# Sequence changes in a minibinder against a Nocardioides thioesterase

Target thioesterase sequence: MVREIPAHEELRVRSHWVDVNGHLNVQHYFMLAATSVGYWYEDIGLDQRYRVDRRHSIFTQSHHLSYHAEVDLDDQVSVRPRLLGRSASAVHARAFIVNESKDRLACTLEVVFVHVSLDDRSTVSFPLDVATWIDAAMAEQPALDWDPGAGATLWRPRGGLSAANQQRRTR

Starting minibinder, 67 residues: SVEEFDTNSEAVLAAFEAIDAAGTPLDDAAPGVYDVDVELPDEIVAVTVEVYPDGSIDIKQRLRPRR

Predicted structure:
Amino acid sequence: MVREIPAHEELRVRSHWVDVNGHLNVQHYFMLAATSVGYWYEDIGLDQRYRVDRRHSIFTQSHHLSYHAEVDLDDQVSVRPRLLGRSASAVHARAFIVNESKDRLACTLEVVFVHVSLDDRSTVSFPLDVATWIDAAMAEQPALDWDPGAGATLWRPRGGLSAANQQRRTR
Amino acid sequence: SVEEFDTNSEAVLAAFEAIDAAGTPLDDAAPGVYDVDVELPDEIVAVTVEVYPDGSIDIKQRLRPRR
Repeated sequence: MVREIPAHEELRVRSHWVDVNGHLNVQHYFMLAATSVGYWYEDIGLDQRYRVDRRHSIFTQSHHLSYHAEVDLDDQVSVRPRLLGRSASAVHARAFIVNESKDRLACTLEVVFVHVSLDDRSTVSFPLDVATWIDAAMAEQPALDWDPGAGATLWRPRGGLSAANQQRRTR
Repeated sequence: SVEEFDTNSEAVLAAFEAIDAAGTPLDDAAPGVYDVDVELPDEIVAVTVEVYPDGSIDIKQRLRPRR
């Protein structure tokens, strides 16, 4: 099921990514997952020119990292990002790290990206053309018979940020 | 700048390093709430890391003025 999501990257775990026991450390789980899921907005045109012209950008507001199986030195892994949905001002996404050597889901990273004004750092709605670009990008993803957002903690199914995530924002 | 928003992972990784330096390695699943201010050239990123007993981690980030 998770392998139906296209891999952004496939790689072998290197010695400097692991601890003394040979296990991939938390920092590298996060870096691999976050990098893979973070390309979407430049890919659709939210790049340097967009930031200069519109004074808006994407800010990574929150993450939820879970790991389910160990990844060891020399294991082959794949990293598979998926856009899950959007509100007027935010995008919800997840990255899946699969241990291909052991046929196990190793890790998931849930992410919320928010659209912000560079002038005052407030959340601002996507312009209509940008919203259209995001919707097109999501529609181009392969159809799945299963819910890649199942168990999401940062996002309500149809309403954006979850109540728990909103409370954590105010801390 | 453009790099600020693409490098929010940089702020999270800096926060992880600061928590590790305080003697509570995240790899050992030390449950708790950790608040770290990460200083970047144009801003401060307030990072809250919550580690749960099952080893899962919630991360929140806020931008603050550099003053």

The site comprised an exposed strand of the target, from I58 to Y67, and a neighbouring helical surface bearing V26, Q27 and F30. In the starting design, the binder's third strand paired with the target strand through backbone hydrogen bonds, while its first helix covered target F30. At one end of the site, binder E43 formed a salt bridge with R121 in a target loop.

All structures and effects on binding were computed rather than measured. Each variant was made from, and compared with, the best binder up to that point, called the working design.

1. Once D to E at position 27 and I to F at position 59 were introduced, binding was expected to decrease sharply. Binder D27 had touched target N25 and V26 and hydrogen-bonded to the V26 backbone, whereas E27 lost these contacts and lay near the like charge of target D19. Binder F59 kept the contacts of isoleucine with target F30 and H63. New packing appeared elsewhere, but the hydrogen bond from binder D20 to target Q27 and the packing of binder I57 on target L65 were lost. Neither change was kept.

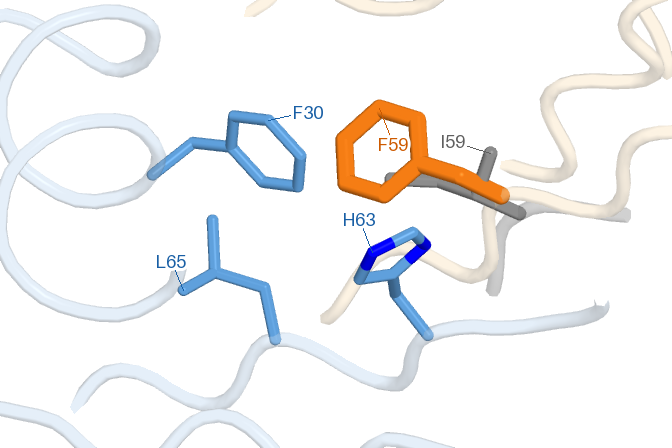
I to F at binder position 59, with the old side chain in gray, the new one in orange, and target F30, H63 and L65 in blue. Dashes in these pictures mark polar contacts in a single prediction; some don't hold up in repeat predictions, and the text doesn't count them.

2. When the binder acquired E to D at position 43 and P to K at position 65, the complex was predicted to be more stable. The shorter acid preserved the salt bridge with target R121. Binder K65 lay against that same arginine, where proline had made no lasting contact. The added packing, or the removal of proline from a strand, may have outweighed the proximity of two positive charges. Both changes entered the working design.

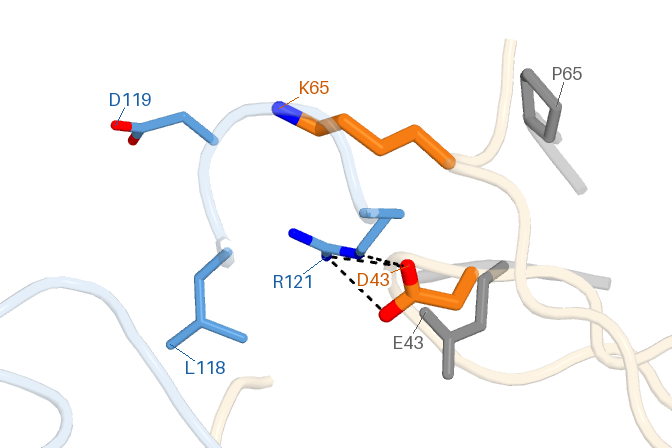
P to K at position 65 and E to D at position 43, with target L118, D119 and R121.

3. Under L to A at position 13 and D to L at position 27, the modelled interface became weaker. Binder L13 had rested on target Q27 and F30, and alanine reached neither. Binder L27 touched target N25, V26 and Y67, but its side chain could not hydrogen-bond to the V26 backbone. Either loss could have contributed, and the variant was dropped.

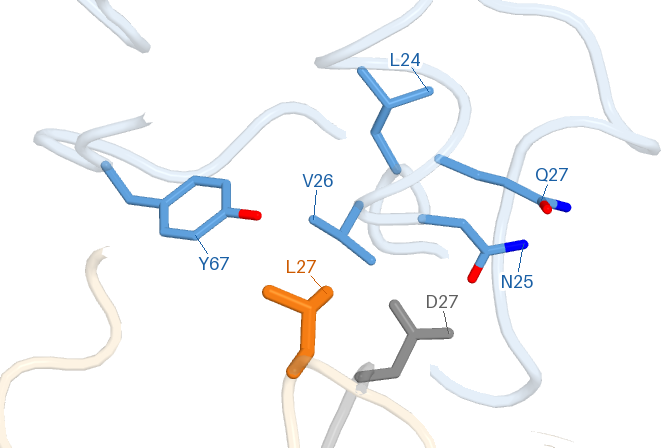
D to L at position 27, with target N25, V26 and Y67.

4. With S to H at position 56, I to F at position 57 and Q to I at position 61, predicted binding fell far below that of the working design. The binder could not be placed reliably, so its new contacts were unknown. Binder I57 and Q61 had paired with the backbone of target L65 and Q61, respectively, suggesting that the new side chains disturbed the fit between the strands. None was retained.

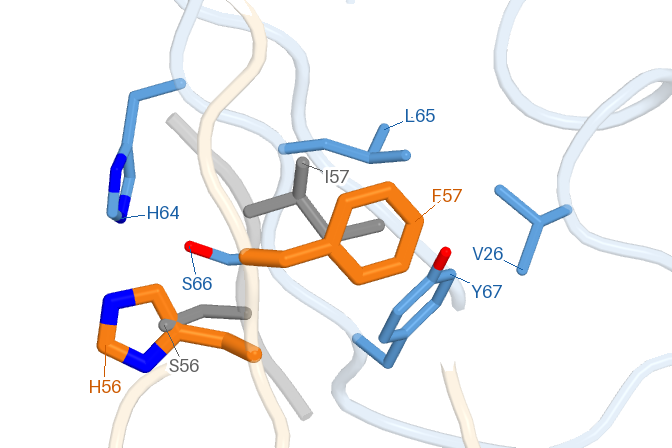
I to F at position 57 and S to H at position 56, overlaid on the earlier pose beside target H64, L65, S66 and Y67.

5. Carrying I to L at position 57, Q to S at position 61 and R to D at position 62, the binder was predicted to attach more firmly. Binder L57 stayed paired with target L65, now packed against it too, and added a backbone hydrogen bond to target H64. Leucine branches farther from the backbone than isoleucine, which may have eased this fit. Binder S61 gave up a hydrogen bond to target T60 but preserved its strand pairing, while position 62 only grazed target F59 before and after. Binder L13 and V45 gained contacts with target M31 and F59, respectively. All three changes were carried forward.

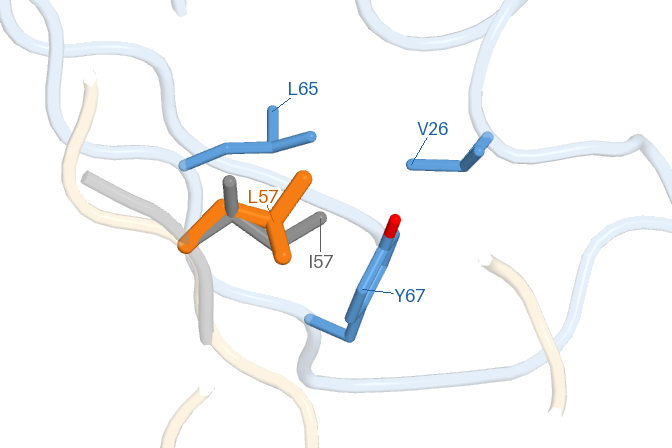
I to L at position 57, with target V26, L65 and Y67.

6. In this binder, F to V at position 16, S to N at position 61 and L to Q at position 63 greatly reduced predicted binding. No dependable bound arrangement emerged. Binder F16 had covered target Q27 and F30, and binder S61 and L63 had both touched target F59. Shrinking one hydrophobic side chain and making another polar plausibly weakened both parts of the site at once. The working design was unchanged.

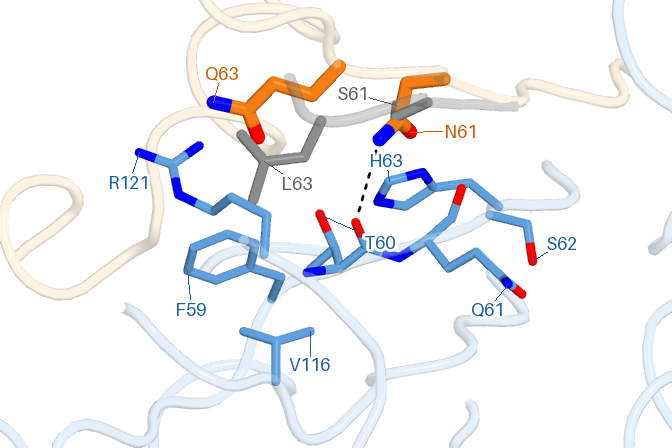
S to N at position 61 and L to Q at position 63, with target F59 to H63, V116 and R121.

7. Once F to Q at position 5, N to Q at position 8 and I to N at position 59 were made, binding was expected to drop steeply. The variant's position on the target was uncertain. Binder F5 had made no persistent contact, N8 had engaged target F59 and T60, and binder I59 had sat against target F30 and H63. An amide may have been poorly suited to the space beside those rings, although its effect was not isolated. The changes were discarded.

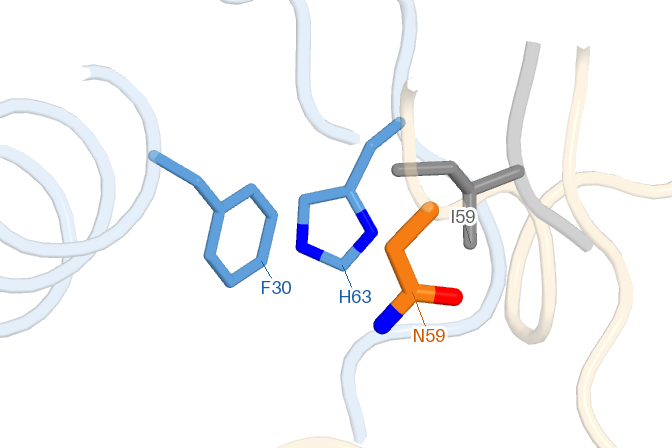
I to N at position 59, overlaid on the earlier pose beside target F30 and H63.

8. When the binder acquired N to G at position 8, D to E at position 20 and L to M at position 63, the computed complex was more stable. Binder M63 kept the contacts with target F59 and R121 and also reached V116, consistent with its longer, flexible side chain. Binder E20 maintained the hydrogen bond to target Q27. Glycine gave up the packing of asparagine and its hydrogen bond to target T60, but may have made room for the preceding loop: binder D6 gained contacts with target Y41 and I58, and binder F5 with target M31. Binder I59 lost contact with target F30. The three changes were adopted together.

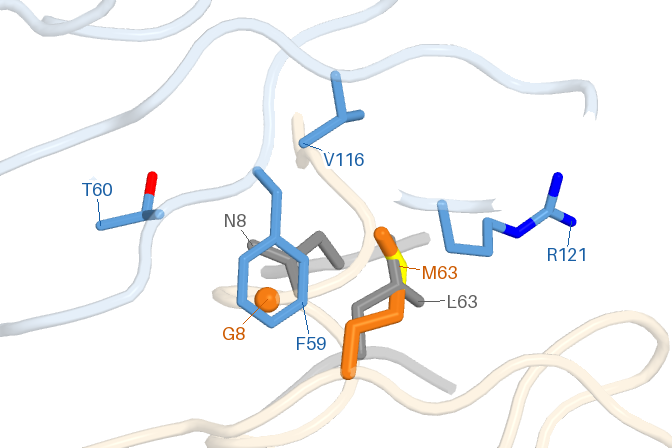
L to M at position 63 and N to G at position 8, with target F59, T60, V116 and R121.

9. Under F to I at position 16 and D to R at position 35, the interface was predicted to weaken. The ring of binder F16 had spanned target V26, Q27 and F30, whereas isoleucine reached only Q27. Binder D6 also lost contacts with target Y41, I58 and F59. Position 35 had no lasting contact in either form, so removal of the ring was the likelier cause. Neither change was kept.

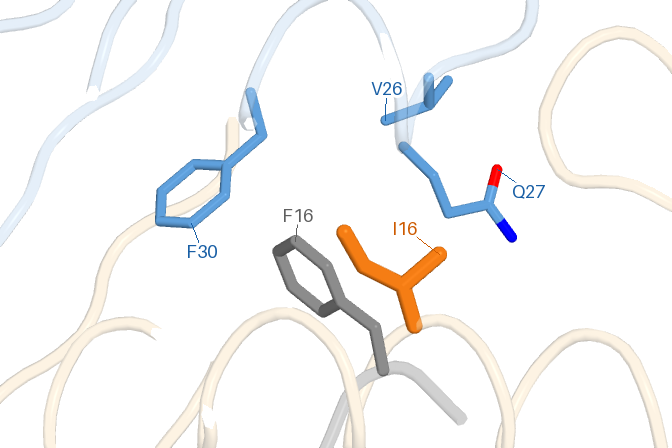
F to I at position 16, with target V26, Q27 and F30.

10. With V to A at position 12, F to I at position 16 and Y to L at position 52, the variant ranked far below the working design in predicted binding. Its placement was too uncertain to assign contacts. Binder V12 and F16 had both covered target F30, and binder Y52 had leaned on target H64. All three replacements were smaller and probably left these surfaces less well covered. The variant was set aside.

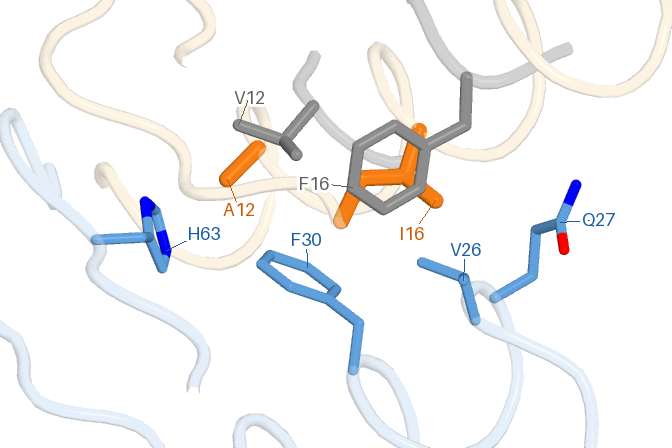
F to I at position 16 and V to A at position 12, overlaid on the earlier pose beside target V26, Q27, F30 and H63.

11. Carrying L to A at position 13, E to K at position 20 and S to D at position 56, the binder was expected to attach much less firmly. No reliable complex was obtained. Binder L13 had packed against target F30 and M31, binder E20 had hydrogen-bonded to target Q27, and binder S56 had only skimmed the target strand. As in variant 3, alanine at position 13 may have removed useful packing, but the altered charges could also have mattered. None of the changes was retained.

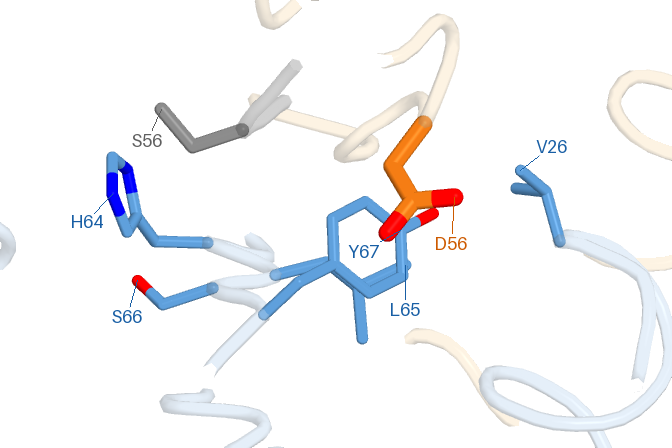
S to D at position 56, overlaid on the earlier pose beside target H64, L65, S66 and Y67.

12. In this binder, E to D at position 3, L to I at position 13 and D to V at position 42 left predicted binding about the same. Binder I13 touched target F30 and M31 as leucine had, suggesting that a hydrophobic side chain of similar size sufficed. Position 3 had been marginal to the interface. Hydrogen bonds from binder positions 42 and 65 to target R121 and D119, respectively, disappeared without evident net cost. The working design stayed as it was.

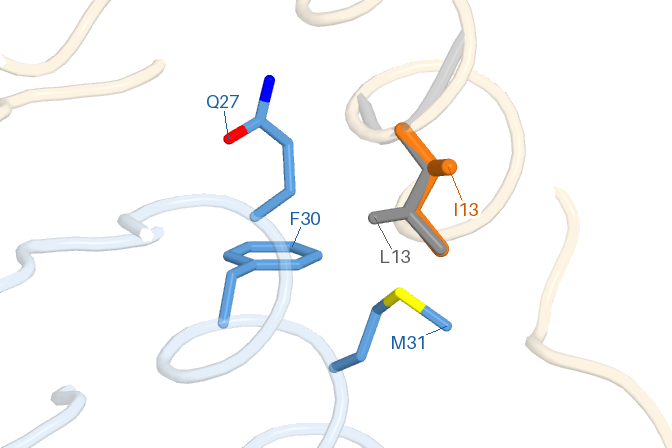
L to I at position 13, with target Q27, F30 and M31.

13. Once D to E was introduced at both position 6 and position 27, binding was expected to stay roughly level. Binder E6 preserved the hydrogen bonds to target T60, though not the one to Y41. Binder E27 remained near target D19 and this time kept the hydrogen bond to the backbone of target V26. That tolerance pointed toward phenylalanine at position 59 as the larger problem in variant 1, although the surrounding sequence had since changed. Neither change was carried forward.

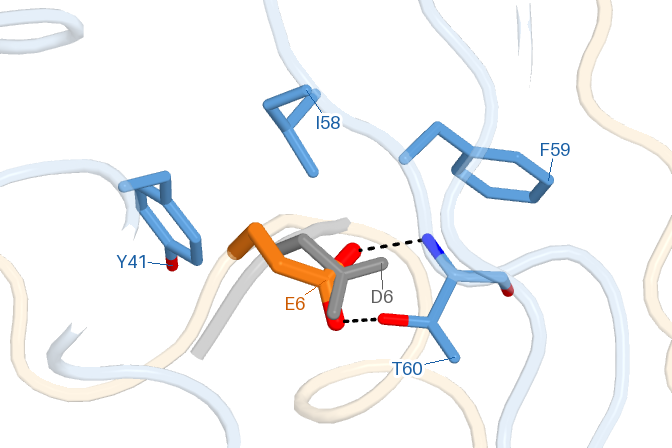
D to E at position 6, with target Y41, I58, F59 and T60.

14. When the binder acquired T to P at position 7, D to E at position 43 and M to P at position 63, the complex was predicted to be much less stable. The binder shifted, and all three positions lost their hold on the target patch formed by F59, V116 and R121. Glutamate at position 43 had supported the salt bridge in the starting design, so the prolines were the more probable cause. Proline lacks a backbone amide hydrogen and can distort helices and strands. The variant was dropped.

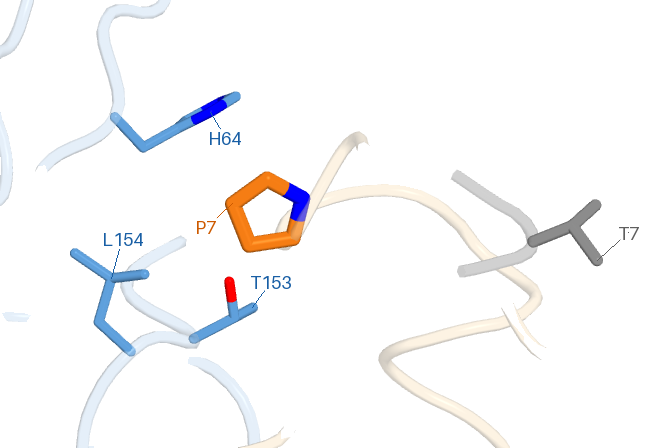
T to P at position 7, with the earlier binder overlaid on the variant's pose beside target H64, T153 and L154.

15. Under V to E at position 2, S to G at position 56 and L to F at position 57, the modelled interface became far weaker. Positions 2 and 56 had made only glancing contacts and gained nothing. The strand pairing, however, slipped by two residues: binder F57 paired with target Y67 instead of L65, and binder I59 moved to target L65. Binder D6 and T7 lost contacts at the other end. The bulky ring, perhaps aided by the flexible glycine beside it, may have favored this displaced register. The changes were discarded.

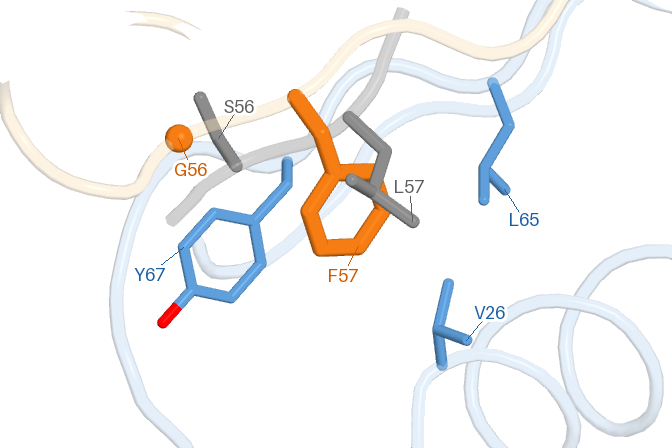
L to F at position 57 and S to G at position 56, with the earlier binder overlaid on the variant's pose beside target V26, L65 and Y67.

16. With D to Y at position 6, Y to L at position 52 and M to P at position 63, computed binding fell far below that of the working design. The new contacts could not be established. The changes removed an acid hydrogen-bonded to target T60, a ring resting on target H64, and the methionine that covered target F59, V116 and R121. Crowding by tyrosine and strand distortion by proline were both plausible explanations. The working design was retained.

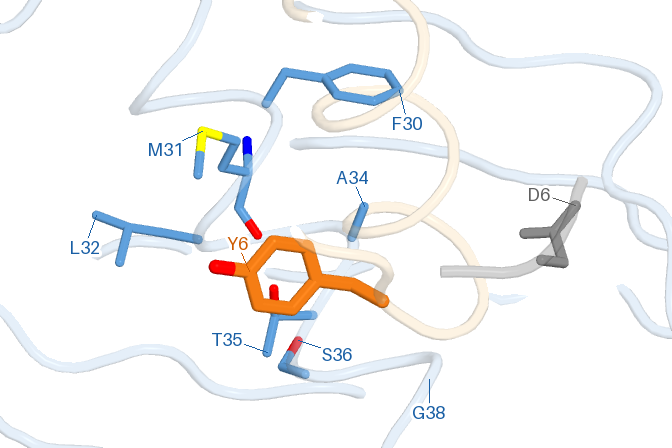
D to Y at position 6, overlaid on the earlier pose beside target F30, M31, A34, T35 and G38.

17. Carrying V to N at position 12, D to V at position 27 and K to R at position 65, the binder was predicted to attach far less firmly. Binder N12 still touched target F30 and added a hydrogen bond to H63, but placed a polar group on a hydrophobic surface. Binder V27 lost the contacts with target N25 and V26. Binder R65 lay against target D120 and R121 without the hydrogen bond to D119, and binder D58 lost its bond to target H64. Polar burial and lost hydrogen bonds may have acted together. No change was kept.

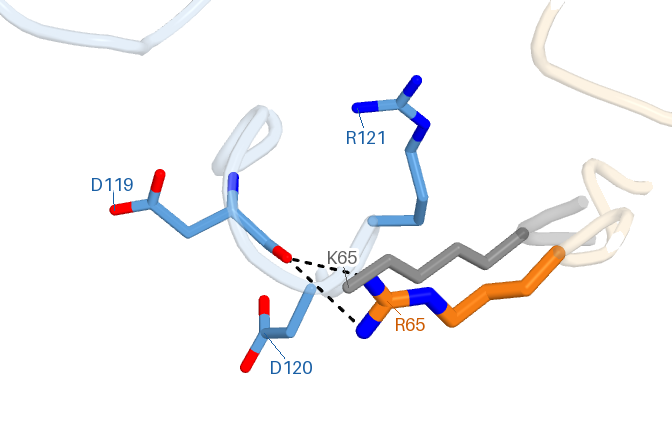
K to R at position 65, with target D119, D120 and R121.

18. In this binder, E to A at position 4, L to M at position 13 and E to F at position 20 did not appreciably alter predicted binding. Binder A4 exchanged a hydrogen bond to target Y39 for packing against G38 and Y39, and binder F20 exchanged one to target Q27 for packing against V26. Binder M13 still covered target F30 and M31 and also reached Q27. The new packing apparently offset the lost hydrogen bonds and the lost contact between binder Y52 and target H64. The changes were not adopted.

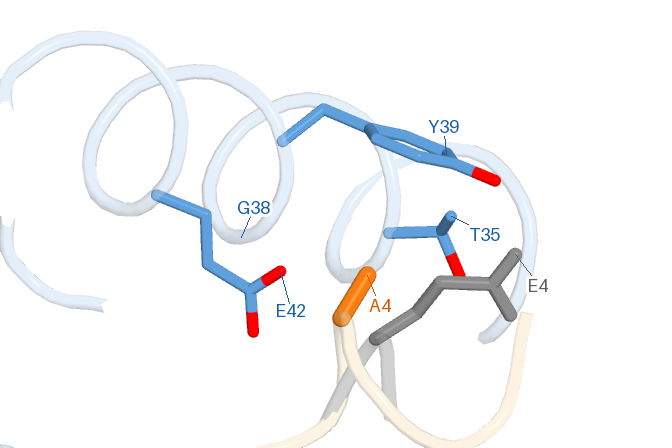
E to A at position 4, with target T35, G38, Y39 and E42.

The best design overall was variant 8, which also carried the changes from variants 2 and 5. Its predicted binding was far better than that of the starting design, and its interface was modelled with confidence.

Final sequence: SVEEFDTGSEAVLAAFEAIEAAGTPLDDAAPGVYDVDVELPDDIVAVTVEVYPDGSLDIKSDMRKRR

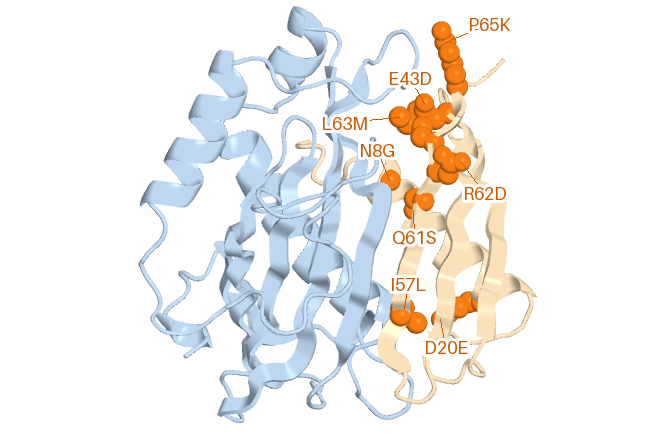
The whole final complex, with the target in pale blue, the binder in pale orange, and side chains that differ from the start as orange spheres.

The predictions favored a binder strand paired in register with target L65, H63 and Q61, through leucine at position 57, isoleucine at 59 and a small serine at 61. Beside it, they favored methionine at position 63 against target F59, V116 and R121, and an acid at 43 for the salt bridge with target R121. On the binder helix, V12, a sizeable hydrophobic residue at 13 (L, I or M) and the aromatic F16 covered the patch around target F30. Either acid served at binder positions 6 and 27, hydrogen-bonding to target T60 and the V26 backbone, respectively, while positions 4 and 20 accepted polar or nonpolar contacts.

The predictions disfavored variants with smaller or polar side chains over target F30, phenylalanine at binder position 57 or 59, a nonpolar residue at 27, or proline at 63. Because every variant combined several changes, these preferences for individual positions remained inferences.